The surface this binder covers is built around one helix of its target, a DUF4174 domain-containing protein from Rhodobacterales. Threonines, an alanine, a tyrosine and a leucine line that helix. A polar loop leads into it, and a strand and the tail of the chain lie alongside.

The target sequence is: MATYLISFRVANDRTYADRYASLVDTIKSEAENSTTWDETTSLIIIKSSKSTQTLATAIYLGSSVASSDTILVVNASNGTYATRGEVKYPSTLANLFDGNTLARSLFG

The starting design, an 86-residue minibinder, is: MLEMLVQRVKNNFSRKDLEKFYEAFKKAETVDEVKKIGLKFADEAGKAGNDNAGDAMAALAYYLVNAPDFKKALERAKELVKKALQ

The predicted pose of the binder on its target:
């Protein structure tokens, strides 16, 4: 069980509103006890027993988001992160986390 | 890439759990089916305390769904998982 910060950007195109709603609903469905904190835009805080990588995949695959959208999942309990979708500066992100991503372990 | 992802699933799943995965996976034909099967087996592995197996399965499902030629990638993945069970 960990606390997750989930940040996202939905690309502005014809299906933006539907994809955004789907993404938010999927994140809420992952939340332990249906409990979320969402007082800022495009950031939702939940608890989950899933690992950082599995939660990121569940949110991406469980929603209608596209490969042009961006999802960042940060495990506040252990300092790991995962991304799904488009990431323009993945090395910069990794350096800011001191390389604490399971994404590298998934592919190498 | 796909070969490495399947090898990670093989290395982290018990033979029994890999057989269960393959019996469901061999029937999958659509993106939605792959999403559901991948998420199901990743979640079950994580709930059993095997985060490495859960992460391996999640990575495979994510790769397949985003593959440029989904049907070709899916059929190749089925061949690789079947081979992993030999």

Every structure and outcome here comes from computer prediction, and none was measured in a lab.

The binder meets the target mainly through its third and fourth helices, while its first helix reaches the target's tail. Each round makes one mutation in the incumbent, the best design so far, and compares the two.

What does M4L, methionine to leucine in the binder's first helix, do? It ranks about the same, and the starting design remains the incumbent. Met4 only grazes the target's Phe107 and Gly108, and leucine makes no lasting contact, so there seems to be little at stake in the swap.

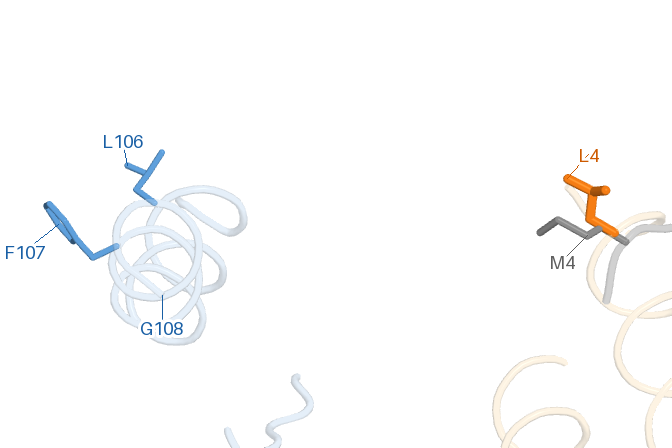
M4L near the target's Leu106, Phe107 and Gly108, with the old side chain in gray, the new one in orange and target residues in blue. Here and below, any dashes link polar atoms that lie close in one sampled model; a bond that most other predictions lack is treated as absent in the text.

How does D55E, a longer acid in the fourth helix, fare? It is predicted to impair binding and is dropped. Asp55 hydrogen-bonds to the target's Ser51 and Thr54 and rests against Gln53. The glutamate variant cannot be placed on the target with confidence, so its contacts are unknown. Since the charge is unchanged, a reasonable inference is that those hydrogen bonds depend on aspartate's shorter reach.

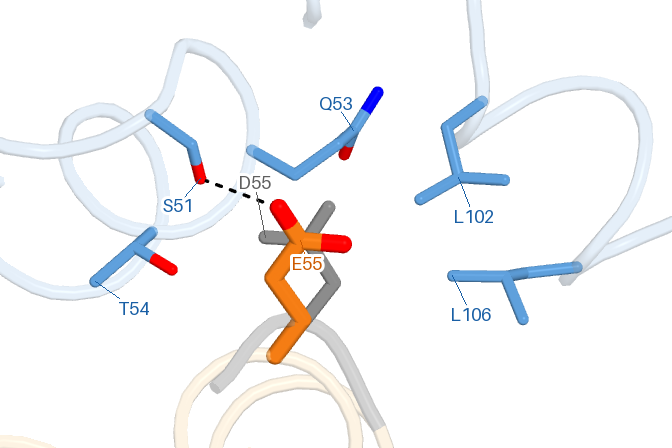
D55E with the target's Ser51, Gln53 and Thr54.

What happens when Y62E trades a ring for an acid further along that helix? Predicted affinity decreases, so tyrosine stays. Tyr62 lies against the target's Tyr60 and Arg84 and hydrogen-bonds to the backbone of Gly85. Glutamate could in principle pair with the arginine, but no reliable bound structure emerges. It probably cannot replace a broad ring that both packs and holds a hydroxyl out to the backbone.

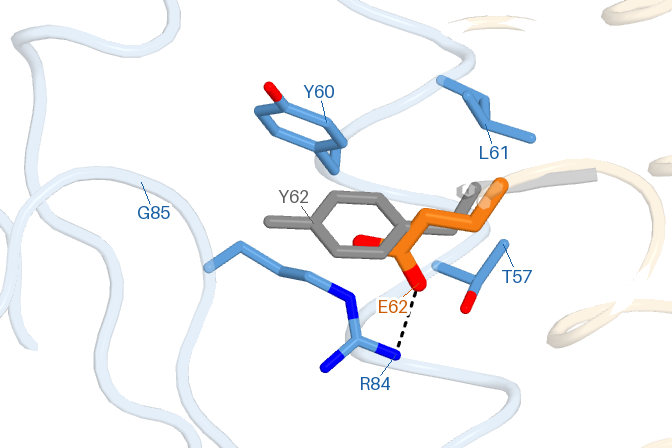
Y62E with the target's Tyr60, Arg84 and Gly85.

And A59D, which puts an acid in place of a fourth-helix alanine? This mutation is predicted to boost binding greatly, and the variant becomes the incumbent. Ala59 touches the target's Leu106, whereas aspartate forms a salt bridge with Arg84 and sits against Phe107. The likely gain is a polar partner for a part of the target where a methyl group can offer neither charge nor hydrogen bonds.

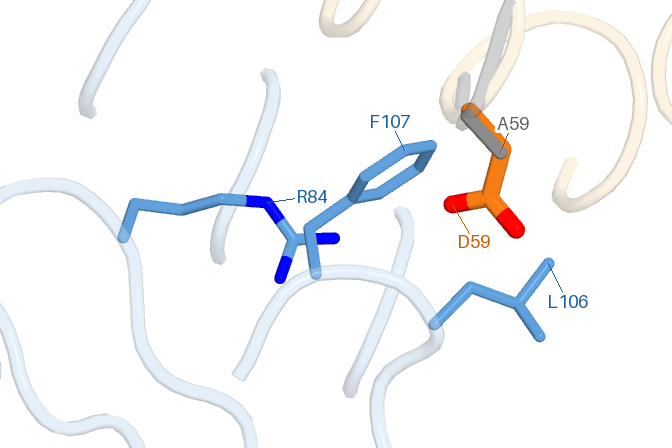
A59D with the target's Arg84, Leu106 and Phe107.

Where does A61M, a longer hydrophobic side chain in the same helix, land? It ranks worse and is set aside. Alanine and methionine both merely brush the target's Leu61, so the added bulk buys no new packing. The contacts do not explain the decline.

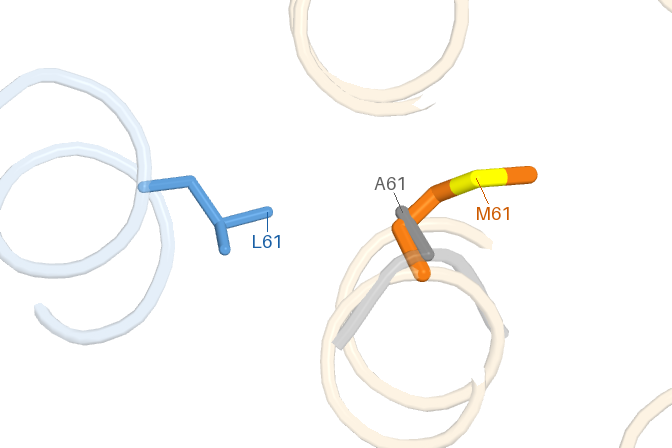
A61M beside the target's Leu61.

What about the same substitution in the third helix, A42M? Predicted affinity increases sharply, and Met42 is carried forward with Asp59. Ala42 has no consistent contact with the target, but methionine reaches Thr54, Thr57 and Ala58 on the target helix. The binder's Asp55 also gains a backbone hydrogen bond to the target's Thr54, while its Leu39 loses touch with Thr57. The flexible side chain appears to fill space over these small target residues that alanine leaves empty.

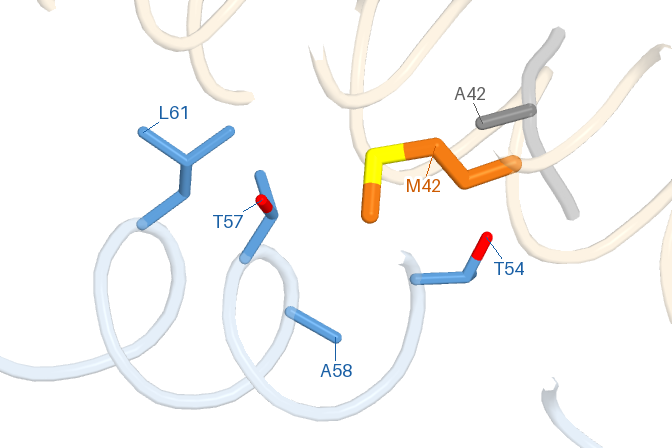
A42M with the target's Thr54, Thr57, Ala58 and Leu61.

Does F25L, phenylalanine to leucine in the second helix, change the ranking? It comes out roughly level, and the incumbent stands. Neither side chain keeps any contact with the target, which fits a position away from the interface.

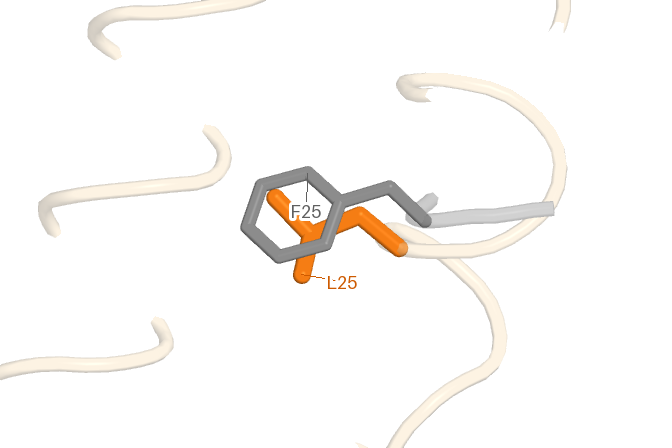
F25L, with no target residue close enough to be drawn.

What comes of A58L, which enlarges an alanine in the binder's fourth helix? It ranks far worse and is discarded. Leucine touches the target's Thr57 just as alanine does, but the binder's Met42 loses its packing against the target's Thr54, Thr57 and Ala58. New contacts, from the binder's Lys35 to the target's Ser63 backbone and from its Tyr62 to Thr57, do not compensate. Leucine seems to crowd the space that methionine uses, a reminder that a mutation's cost can show up at another residue.

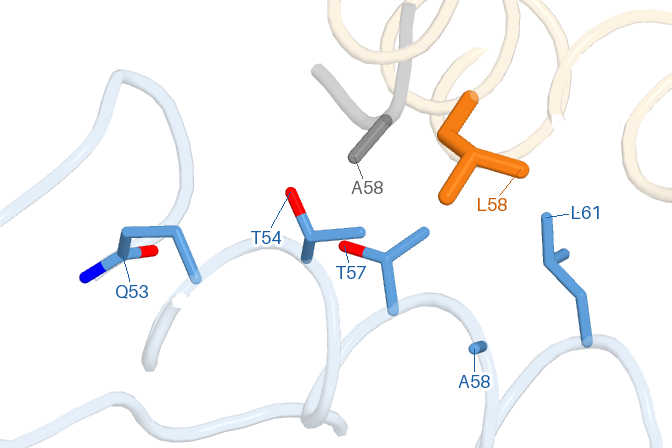
The binder's A58L with the target's Thr54, Thr57 and Ala58.

How does the design respond to D59E, which lengthens the acid introduced earlier? Predicted affinity is essentially unchanged, so aspartate is kept. In the current incumbent, Asp59 touches the target's Phe107 but no longer shows the Arg84 salt bridge. Glutamate keeps Phe107, packs against Ser105 and hydrogen-bonds to both Ser105 and the Leu106 backbone. Elsewhere, the binder's Met1 meets the target's Leu106, and its Asp43 loses a salt bridge to the target's Lys50. Either acid serves, which suggests that a carboxylate here matters more than any one pairing.

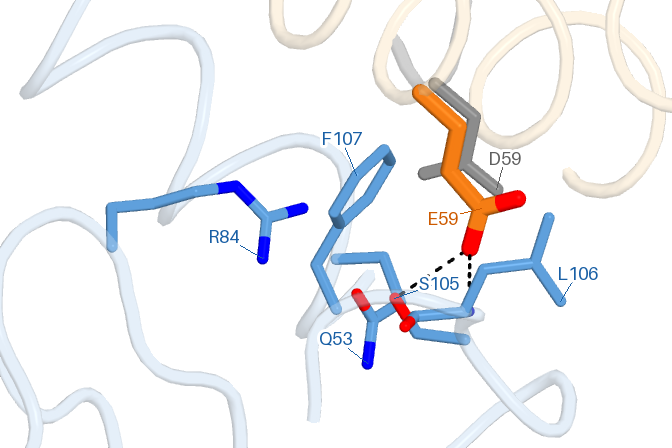
D59E with the target's Arg84, Ser105, Leu106 and Phe107.

What is the effect of G46T, glycine to threonine in the third helix? It is predicted to improve binding, and Thr46 joins Met42 and Asp59 in the incumbent. Glycine makes no stable contact, while threonine settles against Ser49 and Lys50 in the target's loop. The gain comes even though the binder's Asp43 now sits near the like-charged Glu30 of the target. The added contact may help, as may replacing a flexible glycine within a helix.

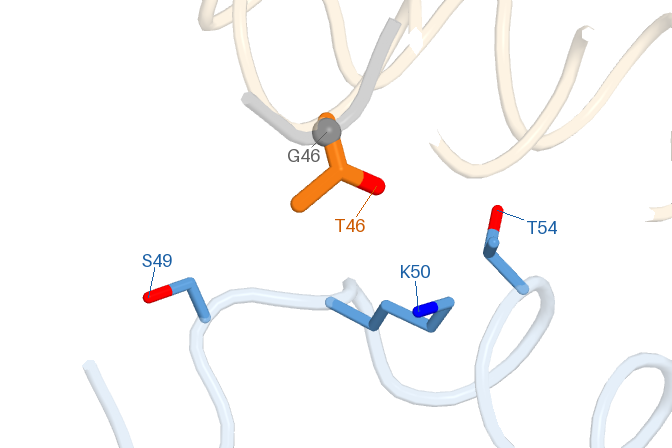
G46T with the target's Ser49, Lys50 and Thr54.

How does V65I, one extra carbon in the fourth helix, compare? The two designs rank about equally, and valine stays. Val65 rests on the target's Leu61. Isoleucine reaches Tyr60 as well, but the binder's Asn66 stops packing against that ring, so the changes may simply cancel.

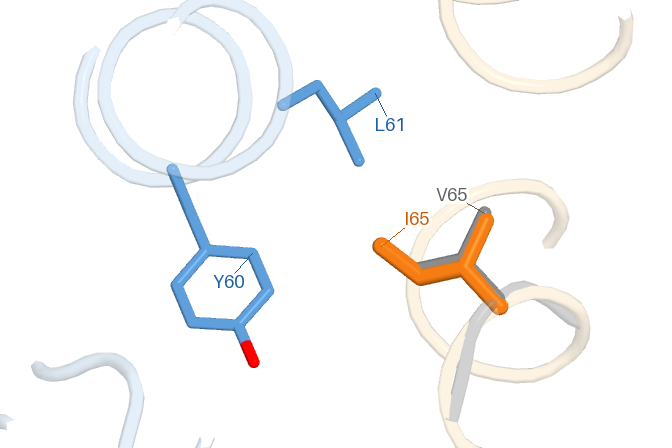
V65I with the target's Tyr60 and Leu61.

What if L39Y places an aromatic ring in the third helix? This is predicted to diminish binding substantially, and leucine is retained. Leu39 sits against the target's Ala58 and Leu61. Tyrosine keeps both, adds Gly62 and hydrogen-bonds to Glu30, while the binder's Lys35 gains contacts with the target's Tyr60 and Ser63. However, the binder's Met42, Thr46 and Asp51 lose their packing on the target's Thr57, Ser49 and Ser51, respectively. The larger ring plausibly shifts the binder, tightening one end of the interface at the expense of the other.

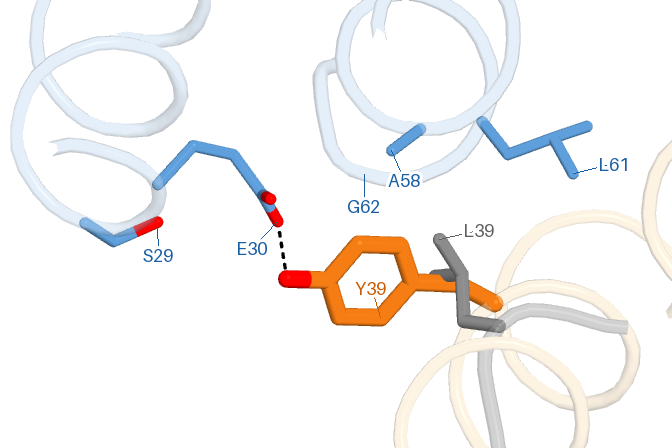
L39Y with the target's Glu30, Ala58, Leu61 and Gly62.

What does a positive charge in the fourth helix, through N66R, bring? Predicted binding holds steady, and the mutation is not adopted. Asparagine and arginine both hydrogen-bond to the target's Tyr60 and lie against it, so the extra length and charge find no evident new partner.

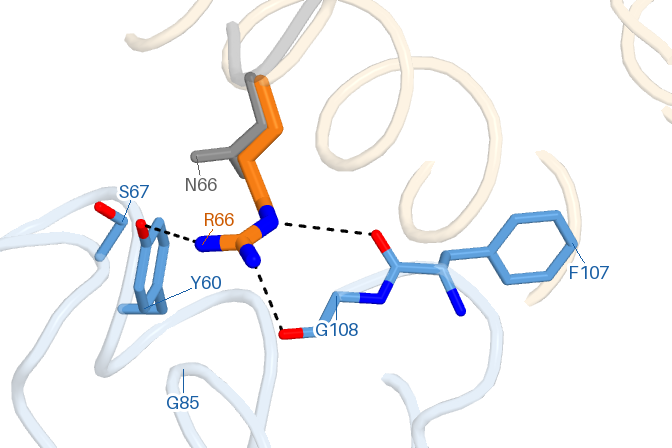
N66R with the target's Tyr60, Ser67 and Gly85.

And the opposite exchange in the first helix, R8N? It ranks on a par with the incumbent, which keeps its arginine. Arg8 hydrogen-bonds to the backbone of the target's Arg104, whereas the shorter asparagine makes no dependable contact. That bond to the target's tail apparently contributes little.

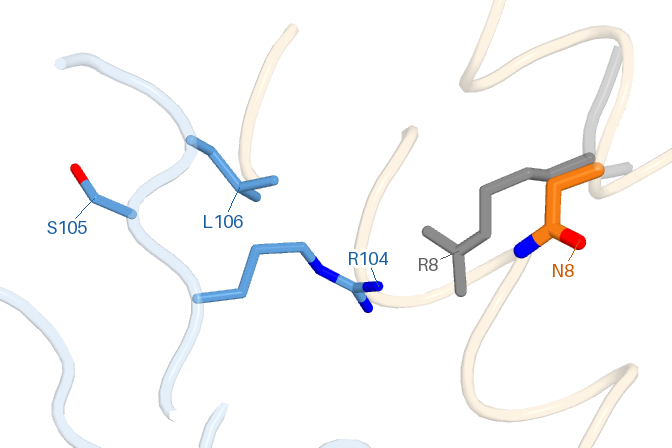
R8N with the target's Arg104, Ser105 and Leu106.

What follows when T46S removes a methyl group in the third helix? Predicted affinity hardly moves, and threonine remains. Serine gives up the packing on the target's Ser49 and Lys50 and only skims Lys50 and Thr54, while the binder's Asp43 is no longer close to the target's Glu30. Lost packing and eased repulsion may balance. Alternatively, threonine's advantage over glycine may come mostly from having a small side chain at all.

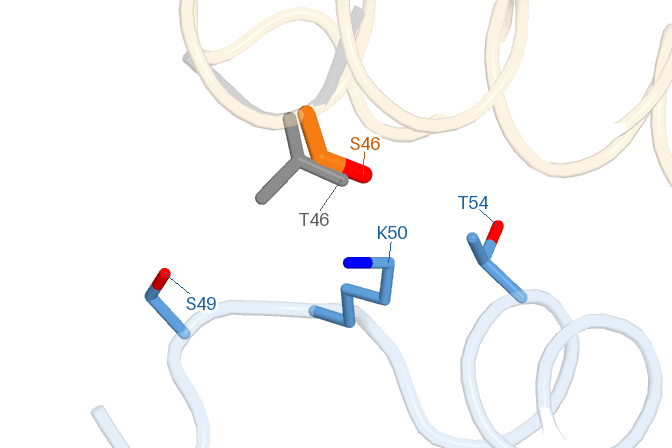
T46S with the target's Ser49, Lys50 and Thr54.

Where does Y63M, tyrosine to methionine in the fourth helix, leave things? The ranking is much the same, so the incumbent carries on. Both side chains lean on the target's Phe107, suggesting that this contact needs hydrophobic surface but not necessarily a ring.

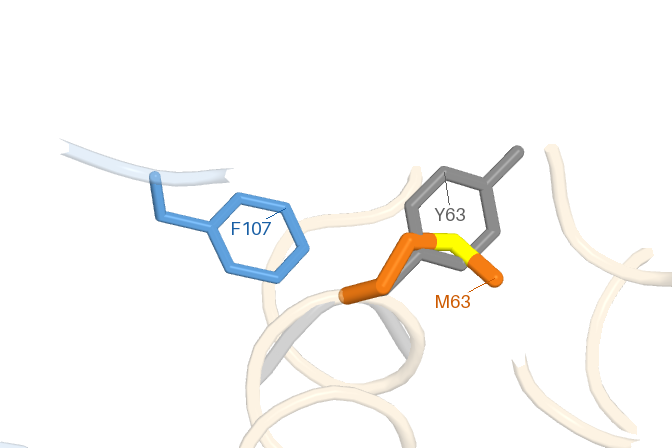
Y63M beside the target's Phe107.

How does G54E, glycine to glutamate early in the fourth helix, turn out? Predicted affinity decreases steeply, and glycine stays. The backbone of the binder's Gly54 hydrogen-bonds to the target's Thr54. Glutamate instead presses against Lys50 and Thr54 and bonds to the Ser51 backbone. Meanwhile the binder's Asp51 comes away from the target's Ser51, and its Asp55 loses a backbone hydrogen bond to Thr54. Glycine probably allows a close approach that a long side chain obstructs.

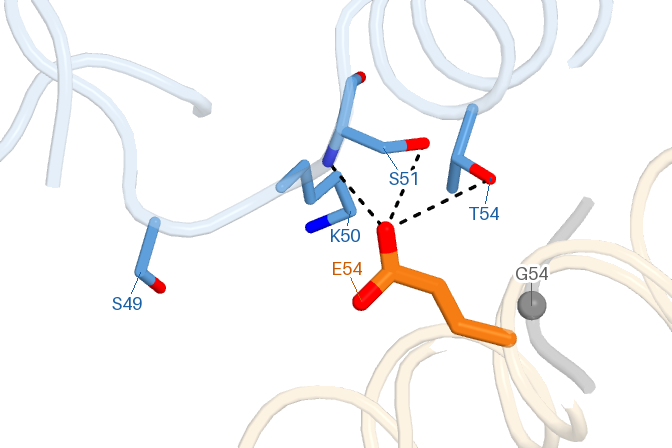
G54E with the target's Ser49, Lys50, Ser51 and Thr54.

The best design overall carries A42M, G46T and A59D. It ranks far better than the start, and its interface is predicted with confidence.

Its sequence is: MLEMLVQRVKNNFSRKDLEKFYEAFKKAETVDEVKKIGLKFMDEATKAGNDNAGDAMADLAYYLVNAPDFKKALERAKELVKKALQ

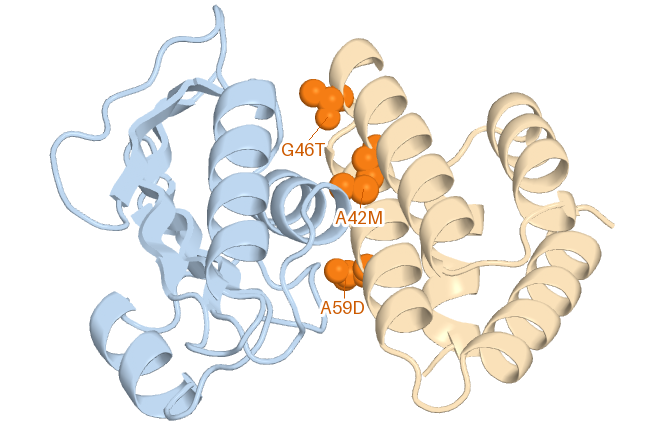
The whole final complex, with the target in pale blue, the binder in pale orange and the side chains that differ from the start as orange spheres.

So what does this target want from a binder? The predictions favor closely fitted hydrophobic cover for the target helix, with the binder's Met42 over the target's Thr54, Thr57 and Ala58, and its Leu39 and a valine or isoleucine at position 65 against Leu61. Beside that patch, they favor a tyrosine at binder position 62 to span the target's Tyr60, Arg84 and Gly85.

For polar contacts, they favor a short aspartate at binder position 55, facing the target's Ser51 and Thr54, and a threonine or serine at 46 near the same loop. Position 59 does well with either acid, and in the final model its aspartate hydrogen-bonds to the target's Ser105 and the Leu106 backbone. Binder positions 4, 8, 25, 63 and 66 tolerate the substitutions tried.

The changes to avoid are lengthening the binder's Asp55, replacing its Tyr62 with an acid, and adding bulk at its Ala61 or, above all, at Leu39, Gly54 and Ala58. In these predictions, a larger side chain pays when it reaches the target and leaves the main contacts around it in place.